# Side-chain changes in a minibinder against a bacterial PIN domain-containing protein

The target was a bacterial PIN domain-containing protein.

Target sequence: MNIIIDTHIFLWLLNGPSKIDKNYLQYLENTDNNIYLSSMSMVELIIKSSIGKLKVDFDIEQAANTMGLQVMPFDSKDALQLSKLPLHHKDPFDRMIIAQTISKNYSLISDDSKFKQYTANDLKLL

Starting minibinder sequence: DEEIEVATKIVYGRRFTVTNSNTEDNPLEGEVKDRTITLYQDKDGNIVITVTRDGKTTSLTLQ

The two are predicted to dock like this:
């Protein structure tokens, strides 16, 4: 199964998975699943670090790869999918990650309840 | 002797529980497919994760 995680889930994997819902852990603790981090999560972390909202003192891509995650570039097809999304909420990084997940026909792990609004647009939310 | 959990990590889909006995000289070790994974707590309290595949090793230190 191909799974994209949001930025929150990635940070919890780094800091300690105890806050991750057990239902999501069953997917993350499966060696046959391919787990991806969007490059837009990297952008989000870099920006938040530069404005002092988060401390990011590590190489994000190396951290993802060492943990067994693959960084997925956000491409033009993902960007075109954004134009089809309704404006349920305003976070641009969340919307980009949702669009990429739909564009790739992958599944998404997120603890943000607002993402449920996009299942009507073919988001496969786990 | 009292082992105390200091961290839990999921690496390549496998759960690892690091204790205070897992030091650089006594790392926690496991395998996932063709990769050998080690975890230990360094002298500064950081968690060090190494992954070796085909003789190539990468490492990550997490505070």
């Amino acid at each position: 199964m191909n799974i994209i995680i949001d930025t929150h889930i990635f940070l919890w994997l780094l800091n300690g998975p105890s806050k991750i819902d057990k239902n999501y852990l069953q997917y993350l603790e499966n060696t046959d699943n391919n787990i991806y981090l969007s490059s837009m999560s990297m952008v989000e972390l870099i920006i938040k670090s530069s404005i002092g909202k988060l401390k990011v003192d590590f190489d994000i891509e190396q951290a993802a790869n060492t943990m067994g995650l693959q960084v997925m570039p956000f491409d033009s097809k993902d960007a075109l999918q954004l134009s089809k999304l309704p404006l349920h909420h305003k976070d641009p990084f969340d919307r980009m990650i949702i669009a990429q997940t739909i564009s790739k026909n992958y599944s998404l792990i997120s603890d943000d309840s607002k993402f449920k609004q996009y299942t009507a647009n073919d988001l496969k939310l786990l | 002797d009292e082992e105390i959990e200091v961290a839990t990590k999921i690496v390549y889909g496998r759960r690892f529980t690091v204790t205070n006995s897992n030091t650089e000289d006594n790392p926690l070790e496991g395998e996932v497919k063709d990769r050998t994974i080690t975890l230990y707590q360094d002298k500064d309290g950081n968690i060090v994760i190494t992954v070796t595949r085909d003789g190539k090793t990468t490492s990550l230190t997490l505070q």

All structures and binding outcomes described here were computed, not measured.

## The first strand and its adjoining loop

In round 1, the I10A/Y12Q variant was predicted to bind far more weakly than the parent sequence, the best design so far and here the starting one. Binder Ile10, on the first strand, had rested against target Leu13, Pro17 and Glu29. Tyr12, in the following loop, had lain on target Met67 and Gly68 and hydrogen-bonded to the backbone of Asn65 and Met67. The variant could not be placed reliably, perhaps because both changes removed nonpolar surface.

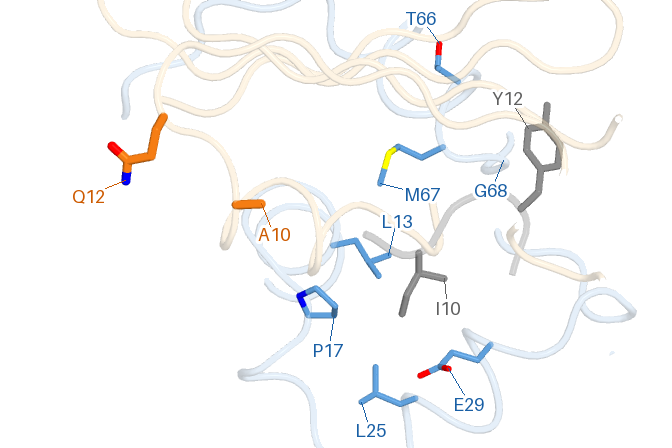
I10A/Y12Q laid onto the earlier pose near target Leu13, Pro17, Glu29 and Met67, with old side chains gray, new ones orange and target residues blue. Here and below, any dashes link polar atoms that lie close in one sampled model; some don't hold up in repeat predictions, and the text doesn't count them.

With I10Y/Y12R in round 2, predicted affinity stayed about level, and the parent sequence was kept. Binder Tyr10 covered target Leu13, Pro17, Leu28 and Met67 and hydrogen-bonded to the Leu28 backbone. Binder Arg12 preserved the loop's hydrogen bonds but no longer packed against target Met67. Gains at one position may have offset losses at the other.

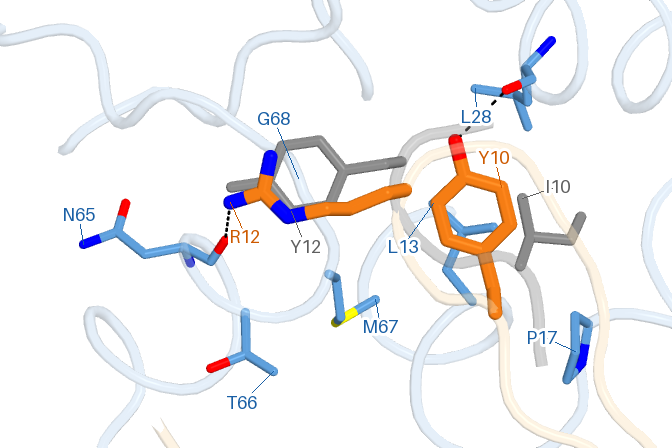
I10Y/Y12R beside target Leu13, Pro17, Leu28, Asn65 and Met67.

The binder bearing V11L/L62G, in round 3, was modelled as engaging the target far less tightly than the parent sequence. Binder Val11 had touched target Met67, and Leu62, on the sixth strand, had touched target Leu14. No dependable structure emerged for the complex. Glycine removes a hydrophobic side chain and tends to destabilize strands, but its effect was not separated from that of V11L.

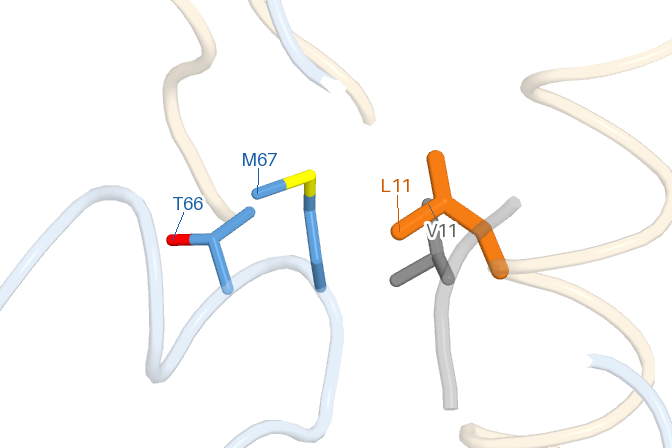
V11L near target Thr66 and Met67.

In round 4, the K9Y/Y12F binder was expected to hold the target better than the parent sequence, and both changes were carried forward. Binder Lys9 had hydrogen-bonded to the backbone of target Leu14, whereas Tyr9 leaned on Met67. Binder Phe12, lacking a hydroxyl, lost the bond to target Asn65 but kept its packing and main-chain bond to Met67. Binder Ile49 also reached target Met67, and Ile10 reached Leu28. Fuller enclosure of the nonpolar methionine plausibly helped, although neither change could be credited alone.

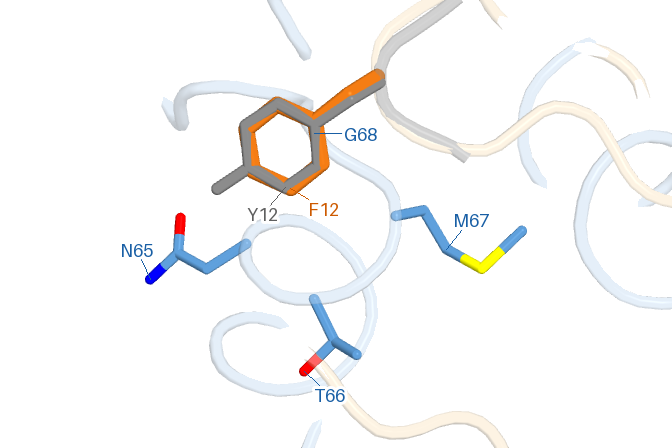
Y12F beside target Asn65, Met67 and Gly68.

In the Y9W/I10V variant of round 5, computed binding was much weaker than in the new parent sequence. Binder Trp9 left target Met67, settling against Gly16 and hydrogen-bonding to the Leu14 backbone. Binder Val10 retained target Glu29 but lost Leu13, Pro17 and Leu28. Both positions had thus withdrawn from hydrophobic partners.

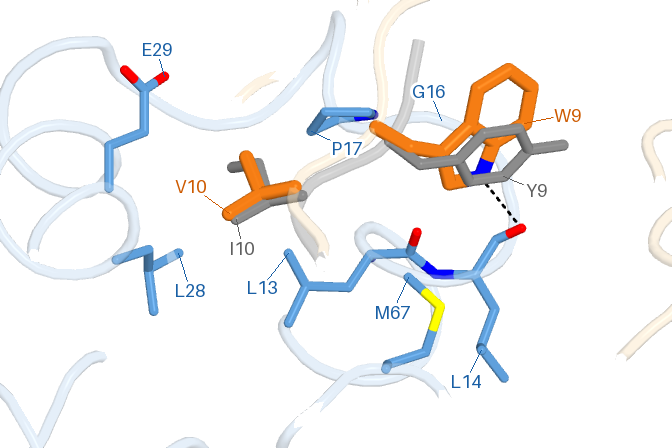
Y9W/I10V among target Leu13, Leu14, Gly16, Pro17, Leu28, Glu29 and Met67.

With I10V alone in round 6, predicted affinity fell below that of the parent sequence. Valine is one carbon shorter than isoleucine and again reached only target Glu29, while binder Val32 and Lys33 stopped packing against target Thr31. Position 10 apparently needed more reach. The milder decline suggested that Y9W had added a cost in round 5.

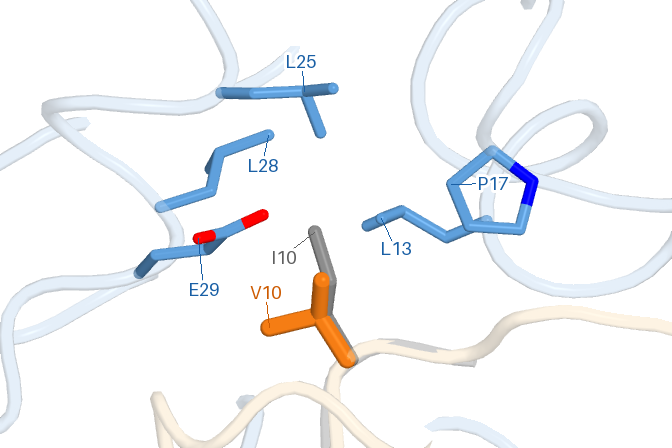
I10V facing target Leu13, Pro17, Leu28 and Glu29.

## The surroundings of target Met67

Round 7 introduced I49A, and this binder was predicted to engage the target less tightly than the parent sequence. Binder Ile49, on the fifth strand, had pressed against target Met67, but alanine only grazed Thr66. Binder Leu62 picked up target Met67, while Thr8 and Ile10 lost target Pro17 and Leu13, respectively. Shortening this side chain probably left the methionine less snugly held.

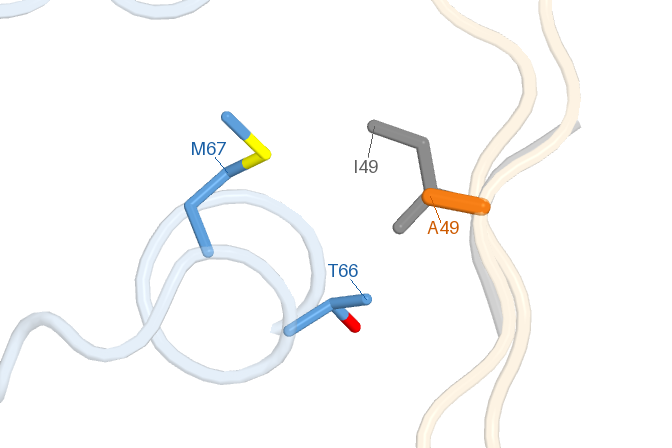
I49A near target Thr66 and Met67.

In round 8, the Y9M/D25E binder was expected to adhere about as well as the parent sequence, which remained in place. Binder Met9 kept the contact with target Met67 and added Leu14, suggesting that a long, flexible nonpolar chain could stand in for the ring. Binder loop position 25 made no lasting target contact with either acid.

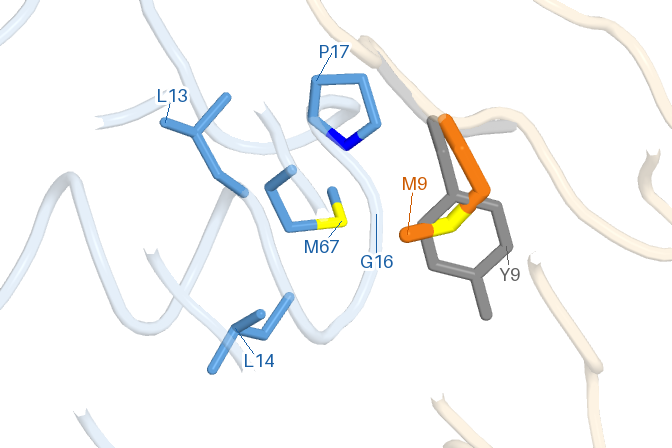
Y9M beside target Leu14 and Met67.

In the V11I variant of round 9, modelled binding was about as strong as in the parent sequence, and the change was not adopted. Binder Ile11 met target Met67 as valine had, but Phe12 and Ile49 ceased packing there. The extra carbon seemed to redistribute contacts without improving the fit.

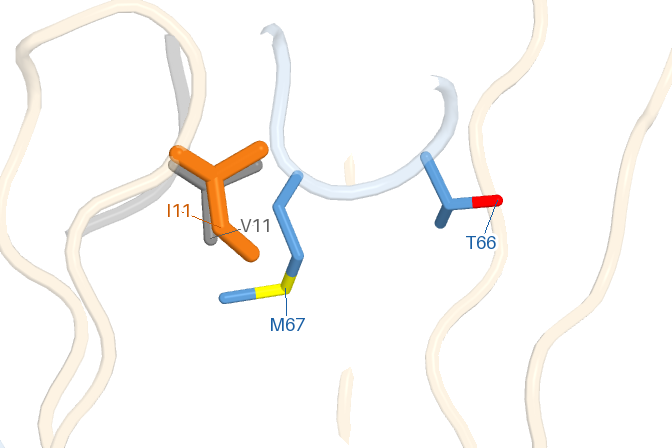
V11I beside target Thr66 and Met67.

## The loops and the patch around target Leu28

With G13L in round 10, predicted affinity dropped steeply relative to the parent sequence. Binder Gly13 had formed a main-chain hydrogen bond with target Asn30. Leucine lost that bond, although it touched target Leu28, Glu29, Asn30, Thr31 and Ile35. Glycine permits close backbone approach and unusual turn angles, which probably mattered more here than added contact.

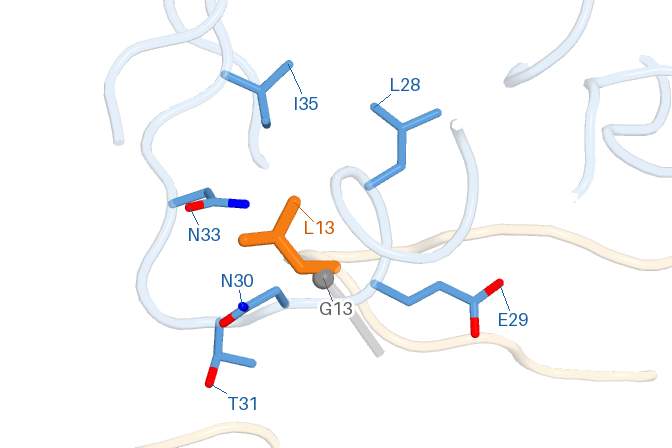
G13L among target Leu28, Glu29, Asn30, Thr31 and Ile35.

The I10V/F12L binder of round 11 was computed to engage the target much less tightly than the parent sequence. Binder Val10 again touched only target Glu29. Binder Leu12 kept the main-chain bond to target Met67 and the contact with Gly68, but no longer packed on the methionine. The decline exceeded that of I10V alone, suggesting that leucine replaced the flat ring poorly in this setting.

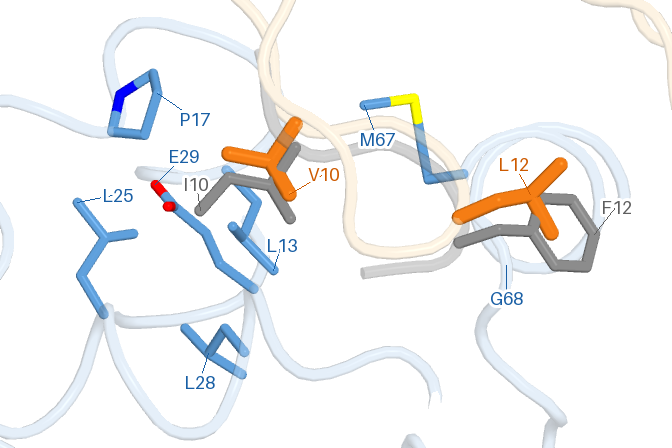
I10V/F12L near target Leu13, Leu28, Glu29, Met67 and Gly68.

In round 12, the I10E binder was predicted to hold the target far worse than the parent sequence. The complex could not be modelled with confidence. Glutamate at binder position 10 would have put a negative charge against the nonpolar Leu13, Pro17 and Leu28 of the target and beside its acidic Glu29, a likely mismatch in both respects.

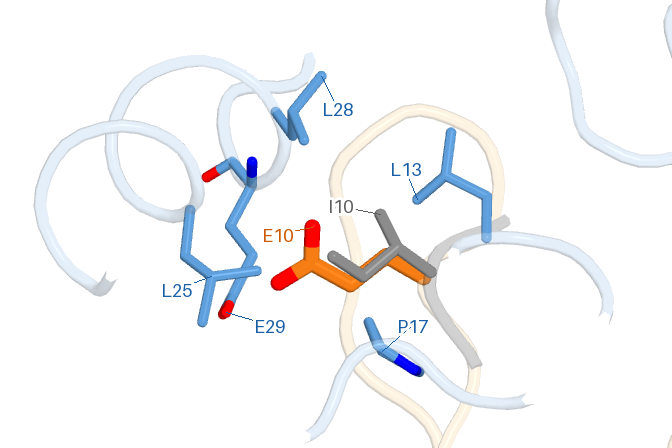
I10E laid onto the earlier pose near target Leu13, Pro17, Leu28 and Glu29.

In the D25E variant of round 13, expected binding was about as strong as in the parent sequence, which was retained. This binder loop residue kept its charge and still had no steady partner on the target. Its neutrality implied that Y9M had also been roughly neutral in round 8.

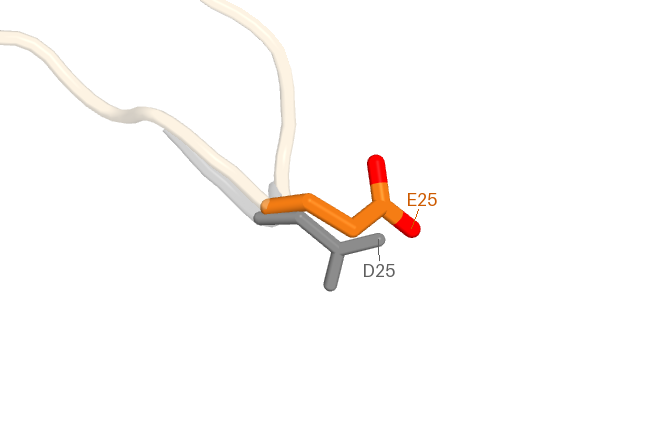
D25E, with no target residue close enough to be drawn.

With F12H/R15Y in round 14, predicted affinity decreased from that of the parent sequence. Binder His12 kept the main-chain bond to target Met67 and added a hydrogen bond to the Thr66 backbone, but lost its packing on the methionine. On the binder's second strand, Tyr15 replaced the salt bridge from Arg15 to target Glu29 with a hydrogen bond. Either the more polar ring at position 12 or the missing charge pair could have been responsible.

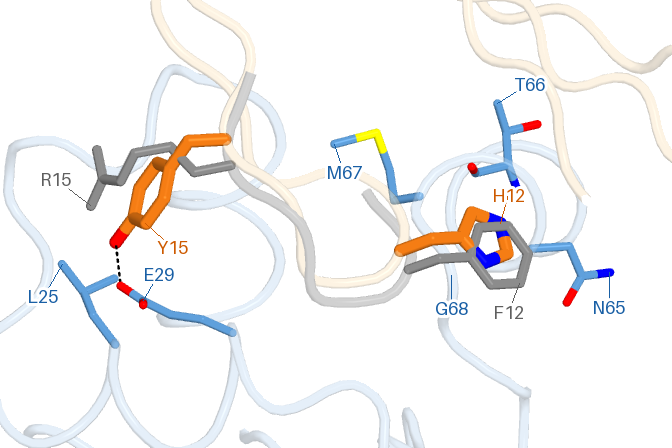
F12H/R15Y near target Glu29, Thr66, Met67 and Gly68.

## The strands facing the target's helices

The binder bearing Y9I, in round 15, was modelled as engaging the target less tightly than the parent sequence. Binder Ile9 still touched target Met67, but Ile49 lost that residue and Ile10 lost target Leu28. Isoleucine is shorter than tyrosine or methionine and branches near the backbone, so it may have supported the neighbouring contacts less well.

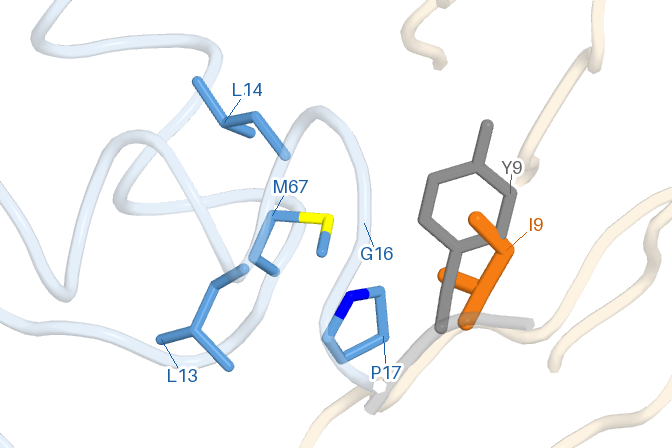
Y9I near target Leu14 and Met67.

In round 16, the T8V/L60K binder was expected to adhere far worse than the parent sequence. On the first strand, binder Thr8 had rested on target Pro17, whereas valine merely brushed Gly16 and Pro17. On the sixth, binder Lys60 kept the leucine's contacts with target Ala63 and Thr66 but exchanged Met67 for Phe58. A charge in this largely nonpolar patch was a plausible cost, although neither change was tested alone.

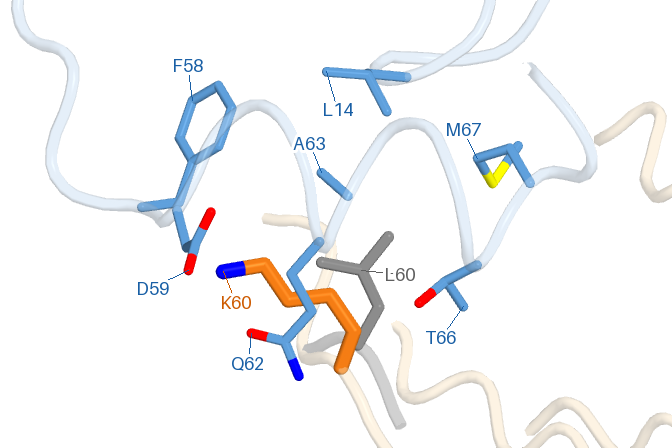
L60K among target Phe58, Ala63, Thr66 and Met67.

In the T8Y variant of round 17, predicted binding was stronger than in the parent sequence, and the change was kept. Where binder Thr8 had touched only target Pro17, tyrosine packed against Pro17 and Ser18 and hydrogen-bonded to their backbone. Binder Ile10 relinquished target Pro17. An aromatic ring suits proline's nonpolar face, and the added reach and hydrogen bonding probably outweighed that loss.

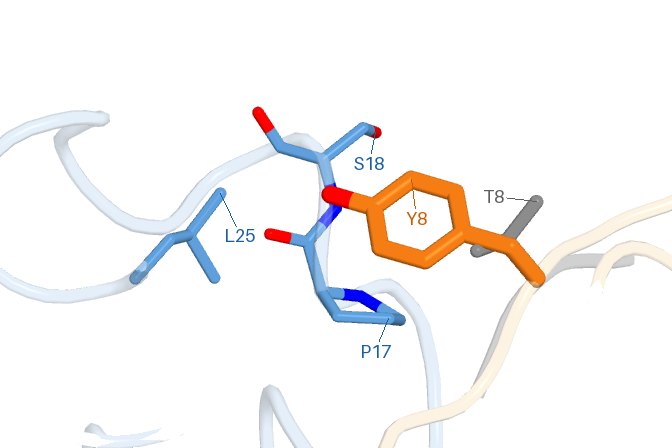
T8Y beside target Pro17 and Ser18.

## The interface as a whole

The best design carried T8Y/K9Y/Y12F. It had a confidently modelled interface and was predicted to bind far better than the starting sequence.

Final sequence: DEEIEVAYYIVFGRRFTVTNSNTEDNPLEGEVKDRTITLYQDKDGNIVITVTRDGKTTSLTLQ

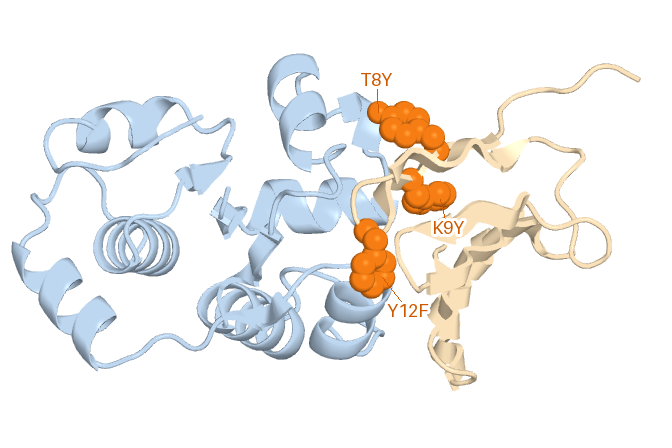
The final complex, with the target pale blue, the binder pale orange and side chains differing from the start shown as orange spheres.

The predictions favored a hydrophobic enclosure of target Met67, built from binder Tyr9, Val11, Phe12, Ile49 and Leu60. Position 9 suited tyrosine or methionine, position 11 valine or isoleucine, and position 49 isoleucine over alanine. Phenylalanine at 12 and leucine at 60 were supported less directly, since their replacements always accompanied other changes.

Elsewhere, the models favored Tyr8 against target Pro17 and Ser18, a sizeable uncharged residue at position 10 near target Leu28, and Gly13 for the main-chain bond to target Asn30. The best design also retained binder Arg15 paired with target Glu29 and binder Leu62 against target Leu14. The predictions argued against shortening or acidifying position 10, placing isoleucine or tryptophan at 9, adding bulk at 13 and, less certainly, introducing charge at 60.